The binder covers the N-terminal stretch of a DUF4097 domain-containing protein from Staphylococcus. This surface consists mostly of β-strands, which offer backbone hydrogen bonds, a few hydrophobic side chains and several charged ones.

Target sequence: MNIHDTRLKHADIMKDSGSLNISNAKVESVNFNNETANLNINNSLIKNSRFKGNYSEMRVNESKVKDSLFLVDKGFIDFKHMASESDIKASIKQGSIHLSYKTKTKNTLLKLHPGAGKAKVNNKYFEKGKVGQSDNVIEFYTIKGDITIK

Starting binder: MPFDIDINSKGTVKLYYFGKVYTFNYRRRSYDEKDKDFDEFSKNFYPLYDKKDKSYFIFEIAYKDDKKHIILSIEYKSKNDYTRVFLELEPKDD

Co-folded model of the target and the binder:
């Protein structure tokens, strides 16, 4: 399923399988639930959204995310080349969470909660898990898997 | 792939259903054009289905006349798969 080059005020999407691809979009609210579907978000602005999957690989690339939640039972969650001042909550039971920034982020606090895995912050701008003030929170949880910030 | 959807800002929805492609065109409507809002609709408001697989697809386009929004409602079900989609697209200023 492909949604691209558009503005979404609201979306409610349930999928058992396949993929949801969102590209070049501005989204005010999305509620996405999947069983075995993958999520790909590219070059988009995502606000006030929830993305939940049981067996899911979620990839968010070159995007800005605000006030949004990503939940996965088994799979992985990857935030690659993200915009400054993203505010994200993510939880995965079995798998890893990765985050990298396109540019130095501002006013960001890391709250990293690995279970049996490890959290690694390999980004020189974070000092004791923080850049500037804590206006934007990156809050990641794993039970079995690693958390990596670059 | 038995089912897929492509939605873009150019007012096109492409539906892929069991190797066939169905194309629908829509565009934004002004608040005062509610009685004319179906001239850009496809006439495909009925289920697409496959009797052998007991699958169906429902597609619906509507306009909110007081908010000038486009609503897309889509439901696909087969024996082993389900997709439900509700979208509210915001109008652009022209």
């Amino acid at each position: 399923m492909n949604i691209h080059d558009t503005r979404l005020k609201h979306a409610d999407i349930m999928k058992d399988s396949g993929s949801l691809n969102i590209s070049n979009a501005k989204v005010e609210s999305v509620n996405f639930n999947n069983e075995t579907a993958n999520l790909n978000i590219n070059n988009s602005l995502i606000k006030n959204s929830r993305f939940k999957g049981n067996y899911s690989e979620m990839r968010v690339n070159e995007s800005k995310v605000k006030d949004s939640l990503f939940l996965v039972d088994k799979g992985f969650i990857d935030f690659k080349h993200m915009a400054s001042e993203s505010d994200i909550k993510a939880s995965i039971k079995q798998g890893s969470i990765h985050l990298s920034y396109k540019t130095k982020t501002k006013n960001t606090l890391l709250k990293l909660h690995p279970g049996a895995g490890k959290a690694k912050v390999n980004n020189k701008y974070f000092e004791k898990g923080k850049v500037g003030q804590s206006d934007n929170v990156i809050e990641f949880y794993t039970i079995k898997g690693d958390i990596t910030i670059k | 792939m038995p089912f897929d959807i492509d939605i873009n800002s150019k007012g096109t929805v492409k539906l892929y259903y069991f190797g066939k492609v169905y194309t629908f065109n829509y565009r934004r409507r002004s608040y005062d054009e509610k009685d004319k809002d179906f001239d850009e609709f496809s006439k495909n408001f009925y289920p697409l289905y496959d009797k052998k697989d007991k699958s169906y697809f429902i597609f619906e386009i509507a306009y909110k006349d007081d908010k000038k929004h486009i609503i897309l409602s889509i439901e696909y079900k087969s024996k082993n798969d389900y997709t439900r989609v509700f979208l509210e697209l915001e109008p652009k200023d022209d």

All structures and outcomes here are predicted by a model rather than measured, and real binding may differ.

Binder strand 1 pairs with target Asn2 and His4, while strand 7 runs along the target from Arg7 to Asp16. Below, residues belong to the binder unless marked as the target's. Each variant is built on the current lead, initially the starting binder, and compared with it.

## Variant 1

With p.Ser9Gly + p.Asp35Lys, predicted affinity rises sharply. Ser9, in the loop after strand 1, lies against target Asp5 and Thr6 and hydrogen-bonds to the backbone of target His4 and Asp5. Glycine keeps only the bond to target His4, and Leu87 gains contact with target Leu8.

Position 35, in helix 1, has no lasting target contact, so a more relaxed loop is a plausible cause, although neither replacement is tested alone. Both carry forward.

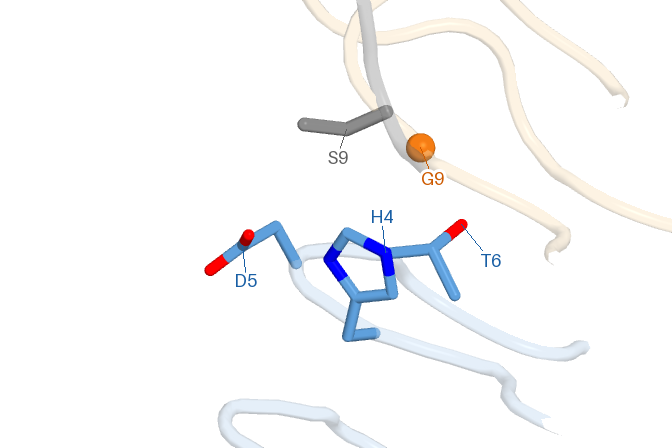
The p.Ser9Gly site, with the old side chain in gray, the new residue in orange and target His4, Asp5 and Thr6 in blue. These views use one predicted model apiece and draw its polar contacts as dashes; the text follows the consensus of the predictions, so the two can differ.

## Variant 2

The combination p.Ile7Val + p.Asn8Ser + p.Ser42Gln is predicted to be harmless, leaving affinity about level. Valine, β-branched like isoleucine, preserves the strand pairing and the contact with target Ile3. Ser8 only grazes target His4, where asparagine rests against it, while Asp6 gains a hydrogen bond to target Asn2. Helix position 42 stays out of the interface. The current lead is unchanged.

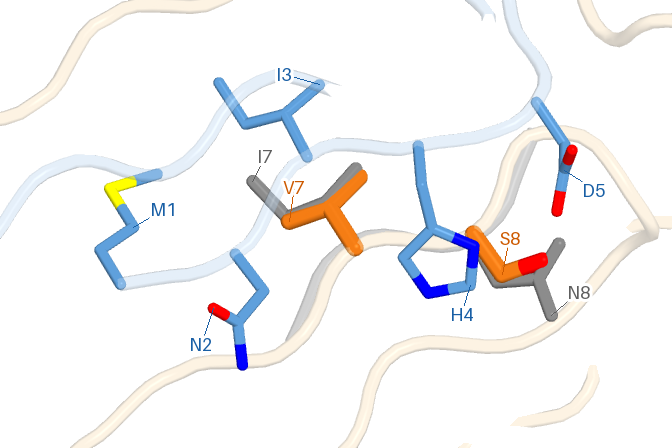
Replacements p.Ile7Val + p.Asn8Ser beside target Met1 to Asp5.

## Variant 3

For p.Gly9Asn + p.Lys92Gly, predicted affinity is much lower. Asn9 shifts its backbone bond from target His4 to Asp5 and leans on target Asp5 and Thr6, much as serine does. Loop residue 92 lets go of target Asp5, and strand 7 loses packing against target Leu8, His10 and Met14. A side chain at position 9 may disturb the wider fit.

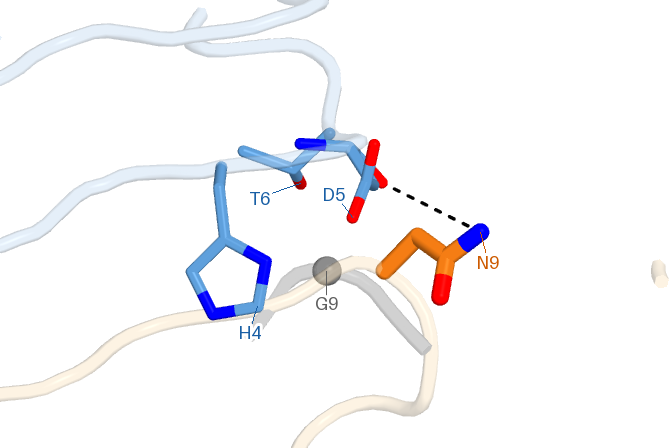
Replacement p.Gly9Asn with target His4, Asp5 and Thr6.

## Variant 4

Together, p.Asn8Gly + p.Lys10Leu + p.Glu90Gln are predicted to be harmful. Gln90 keeps the backbone pairing with target Arg7 but, being neutral, cannot keep glutamate's salt bridge to it. Gly8 gives up most contact with target His4, and loop residue 10 no longer touches target Asp5. Any of these losses could contribute.

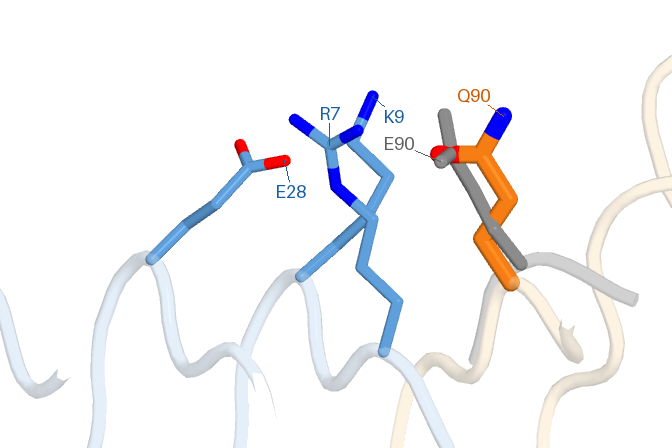
Replacement p.Glu90Gln with target Arg7, Lys9 and Glu28.

## Variant 5

After p.Ile7Val + p.Phe38Val + p.Ser73Glu, predicted affinity rises. Val7 makes the same contacts as isoleucine, and neither position 38 in the helix nor position 73 in strand 6 steadily touches the target, so local contacts do not explain the gain.

Elsewhere, Glu88 forms a salt bridge with target Lys9, which may help even though Lys64 now brings a positive charge close to it. All three replacements enter the current lead.

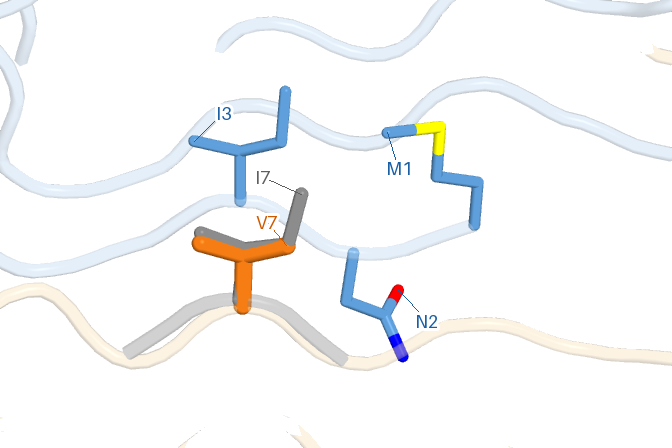
Replacement p.Ile7Val beside target Met1, Asn2 and Ile3.

## Variant 6

The pair p.Asp4Asn + p.Glu88Phe lowers predicted affinity. Asn4 retains the hydrogen bond to the backbone of target Met1. Phe88 still pairs with and lies against target Lys9 and His10, but the salt bridge is gone. The missing charge at position 88 is the likelier cause.

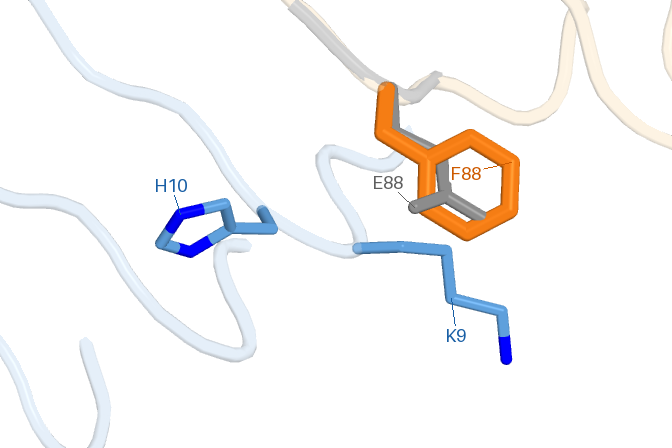
Replacement p.Glu88Phe with target Lys9 and His10.

## Variant 7

With p.Asp6Glu + p.Val7Ile + p.Phe86Tyr, predicted affinity falls. The longer Glu6 adds packing to its hydrogen bond with target His4, while positions 7 and 86 keep their contacts. The cost may be indirect: Glu88 loses its salt bridge, and Glu90 loses a hydrogen bond to target Thr6 and sits near the similarly charged target Glu28.

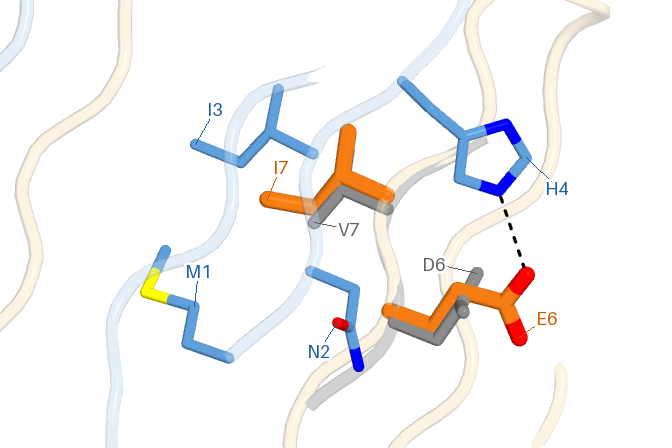
Replacements p.Asp6Glu + p.Val7Ile beside target Met1 to His4.

## Variant 8

Combining p.Asp6Glu + p.Asp81Asn is predicted to be harmful. In strand 7, Asn81 removes a negative charge near target Asp16 and still hydrogen-bonds to target Ser17, while Glu6 again rests on target His4. Both look reasonable locally, but the lost links from Thr83 to target Lys15 and from Glu88 to target Lys9 may outweigh them.

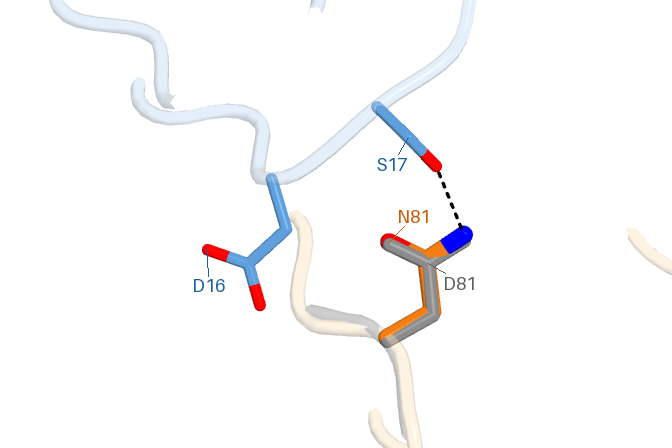
Replacement p.Asp81Asn with target Asp16 and Ser17.

## Variant 9

For p.Thr83Val + p.Arg84Met + p.Glu88Asn, predicted affinity falls steeply. Valine resembles threonine in shape but lacks the hydroxyl that bonds to target Lys15. Asn88 loses both the salt bridge and the packing on target Lys9 and His10. Positions 84 and 88 keep their backbone bonds, which suggests that strand pairing alone is not enough.

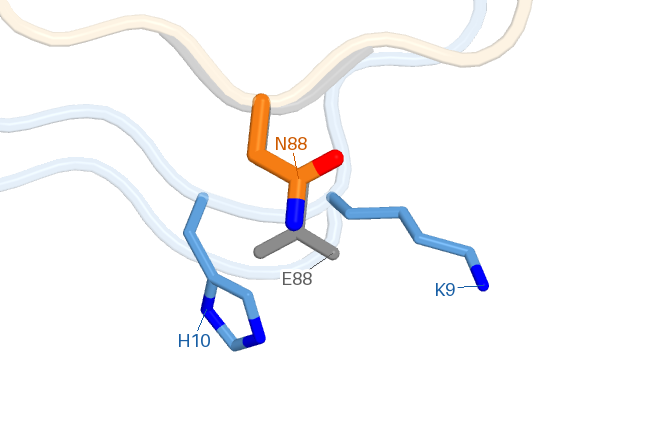
Replacement p.Glu88Asn with target Lys9 and His10.

## Variant 10

The replacements p.Gly9Asp + p.Phe86Met are predicted to be very harmful. Asp9 moves its backbone bond from target His4 to Asp5, as asparagine does. Met86 loses the contact that the aromatic ring makes with target His10, and Leu87 comes away from target Ile3 and Ile13. Either site could be responsible.

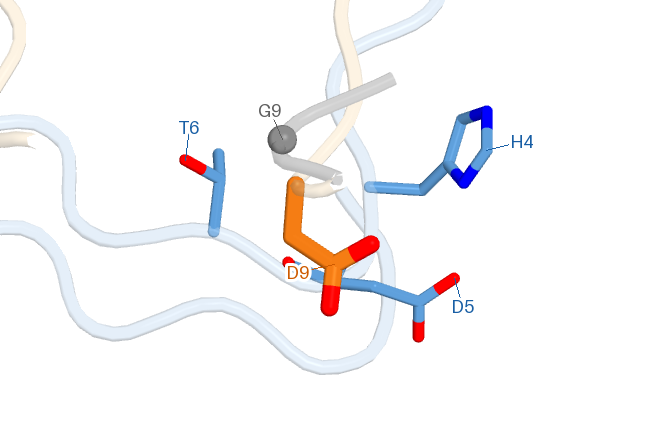
Replacement p.Gly9Asp with target His4, Asp5 and Thr6.

## Variant 11

With p.Gly9Pro + p.Asp81Asn + p.Lys92Phe, predicted affinity is far lower. Proline, rigid and lacking an amide hydrogen, touches target His4 and Asp5 but loses glycine's backbone bond. Phe92 stays against target Asp5 and Thr6 without lysine's hydrogen bond to the backbone of target Asn24. Asn81 again coincides with loss of the bond from Thr83 to target Lys15.

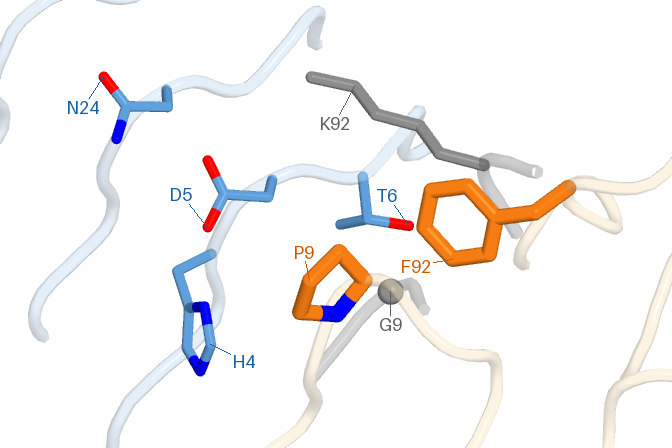
Replacements p.Gly9Pro + p.Lys92Phe with target His4, Asp5, Thr6 and Asn24.

## Variant 12

After p.Val85Ile + p.Glu88Asp, predicted affinity falls sharply. Ile85 covers target Met1 and Ile13 just as valine does. Asp88 keeps the negative charge yet forms no salt bridge with target Lys9, probably because it is one methylene shorter. Hydrogen bonds to target Thr6 and Lys15 also disappear. Reach may matter as well as charge.

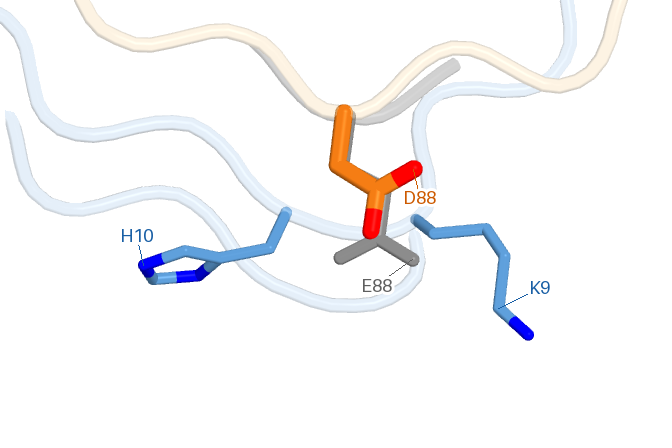
Replacement p.Glu88Asp with target Lys9 and His10.

## Variant 13

The set p.Asp4Ile + p.Asn8Ala + p.His69Trp is predicted to be strongly harmful. The nonpolar Ile4 side chain cannot hydrogen-bond to the backbone of target Met1, and Ala8 hardly reaches target His4. Loop residue Trp69 touches target Lys9 as histidine does. A looser hold by strand 1 is one explanation, though tryptophan's bulk may also count.

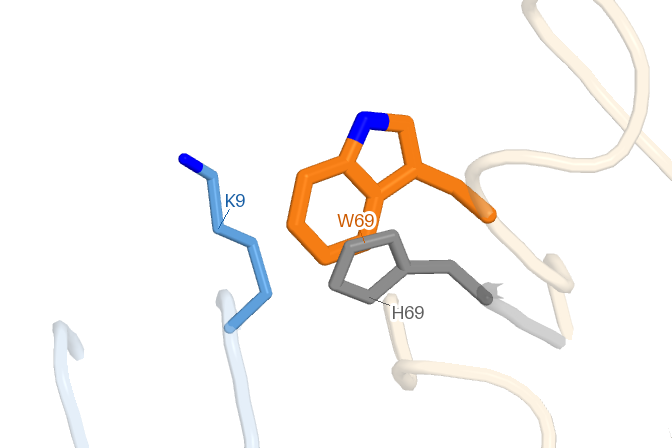
Replacement p.His69Trp beside target Lys9.

## Variant 14

For p.Asp81Asn + p.Lys92Asn, predicted affinity is lower. Asn92 trades lysine's packing on target Asp5 and Thr6, and its bond to target Asn24, for a hydrogen bond to the backbone of target Asp5. Asn81 still bonds to target Ser17, but Thr83 once more loses its bond to target Lys15, which may offset any relief of charge repulsion.

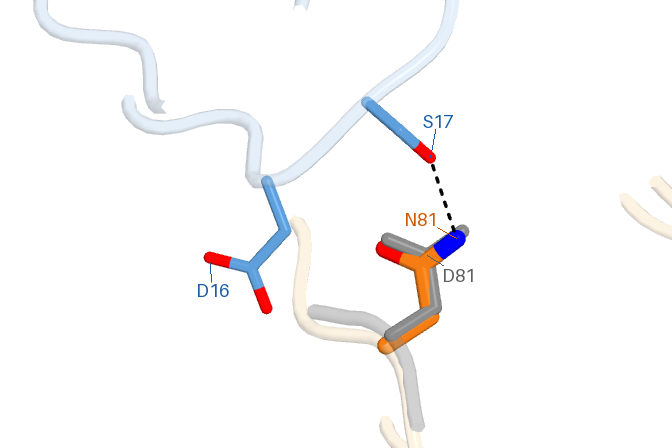
Replacement p.Asp81Asn beside target Asp16 and Ser17.

## Variant 15

Together, p.Asn8Ser + p.Arg27Asn + p.Tyr46Lys are predicted to be helpful. The smaller Ser8 only brushes target His4 and Asp5. Asp6 gains a hydrogen bond and packing with target Asn2, while Val7 leaves target Ile3.

Loop positions 27 and 46 have no lasting target contact, and Ser8 also occurs in the neutral variant 2, so the source of the gain is unclear. All three replacements join the current lead.

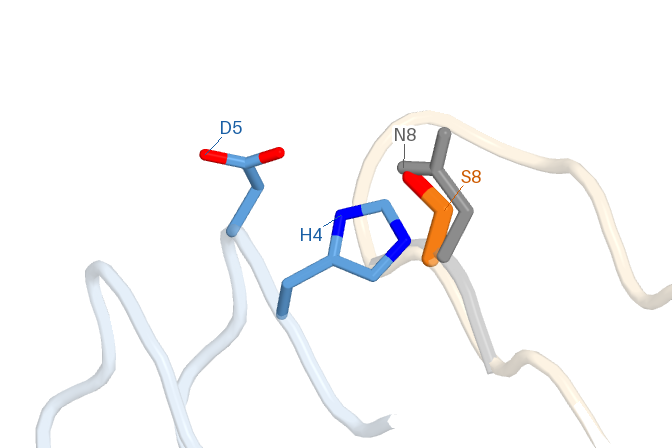
Replacement p.Asn8Ser with target His4 and Asp5.

## Variant 16

With p.Arg84Asn + p.Phe86Ile + p.Glu88Tyr, predicted affinity is much lower. Asn84 keeps its backbone pairing with target Met14, but Ile86 no longer rests on target His10. Tyr88 holds on to target His10 while losing the salt bridge, packing and backbone bond with target Lys9. The weakened grip on these two target residues probably explains the fall.

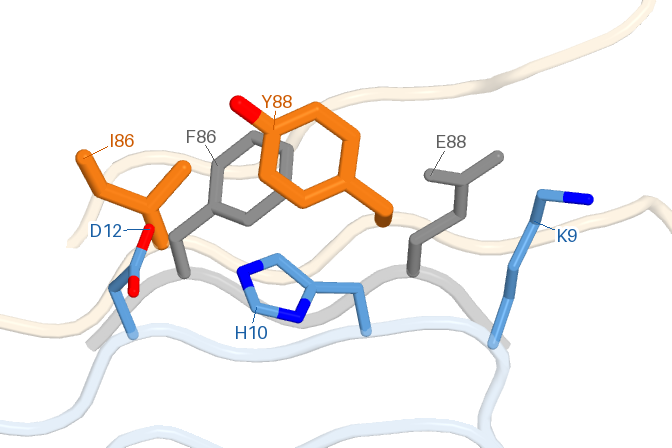
Replacements p.Phe86Ile + p.Glu88Tyr with target Lys9, His10 and Asp12.

## What the predictions favor

The best design is variant 15, with a confidently modelled interface and a predicted affinity far above that of the start. It carries p.Ile7Val + p.Asn8Ser + p.Ser9Gly + p.Arg27Asn + p.Asp35Lys + p.Phe38Val + p.Tyr46Lys + p.Ser73Glu.

Final binder: MPFDIDVSGKGTVKLYYFGKVYTFNYNRRSYDEKKKDVDEFSKNFKPLYDKKDKSYFIFEIAYKDDKKHIILEIEYKSKNDYTRVFLELEPKDD

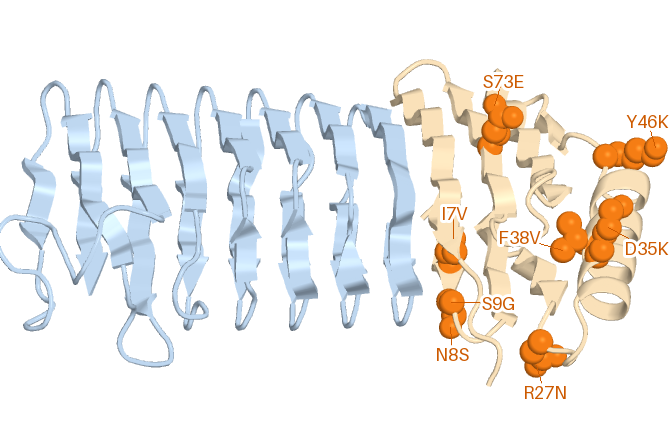
The final complex, with the target in pale blue, the binder in pale orange and side chains that differ from the start as orange spheres.

Because replacements always come in groups, preferences at single positions are inferences. The predictions favor a binder that pairs with the target backbone through strands 1 and 7. In strand 1, they favor a hydrogen-bonding side chain at position 4 and aspartate at 6, and accept valine or isoleucine at 7 and serine at 8. Glycine is preferred at position 9, where every alternative tried presses on target Asp5.

Along strand 7, the favored pattern places hydrophobic Val85 and Leu87 over target Met1, Ile3, Ala11 and Ile13, with aromatic Tyr82 on target Met14 and Phe86 on target His10. Thr83 offers a hydroxyl to target Lys15, and glutamates at 88 and 90 reach target Lys9 and Arg7.

The predictions argue against adding a side chain at position 9, shortening or neutralizing Glu88, and exchanging hydrogen-bonding side chains for hydrophobic ones. They also favor keeping Lys92 and Asp81, even though the latter sits near a like charge on the target.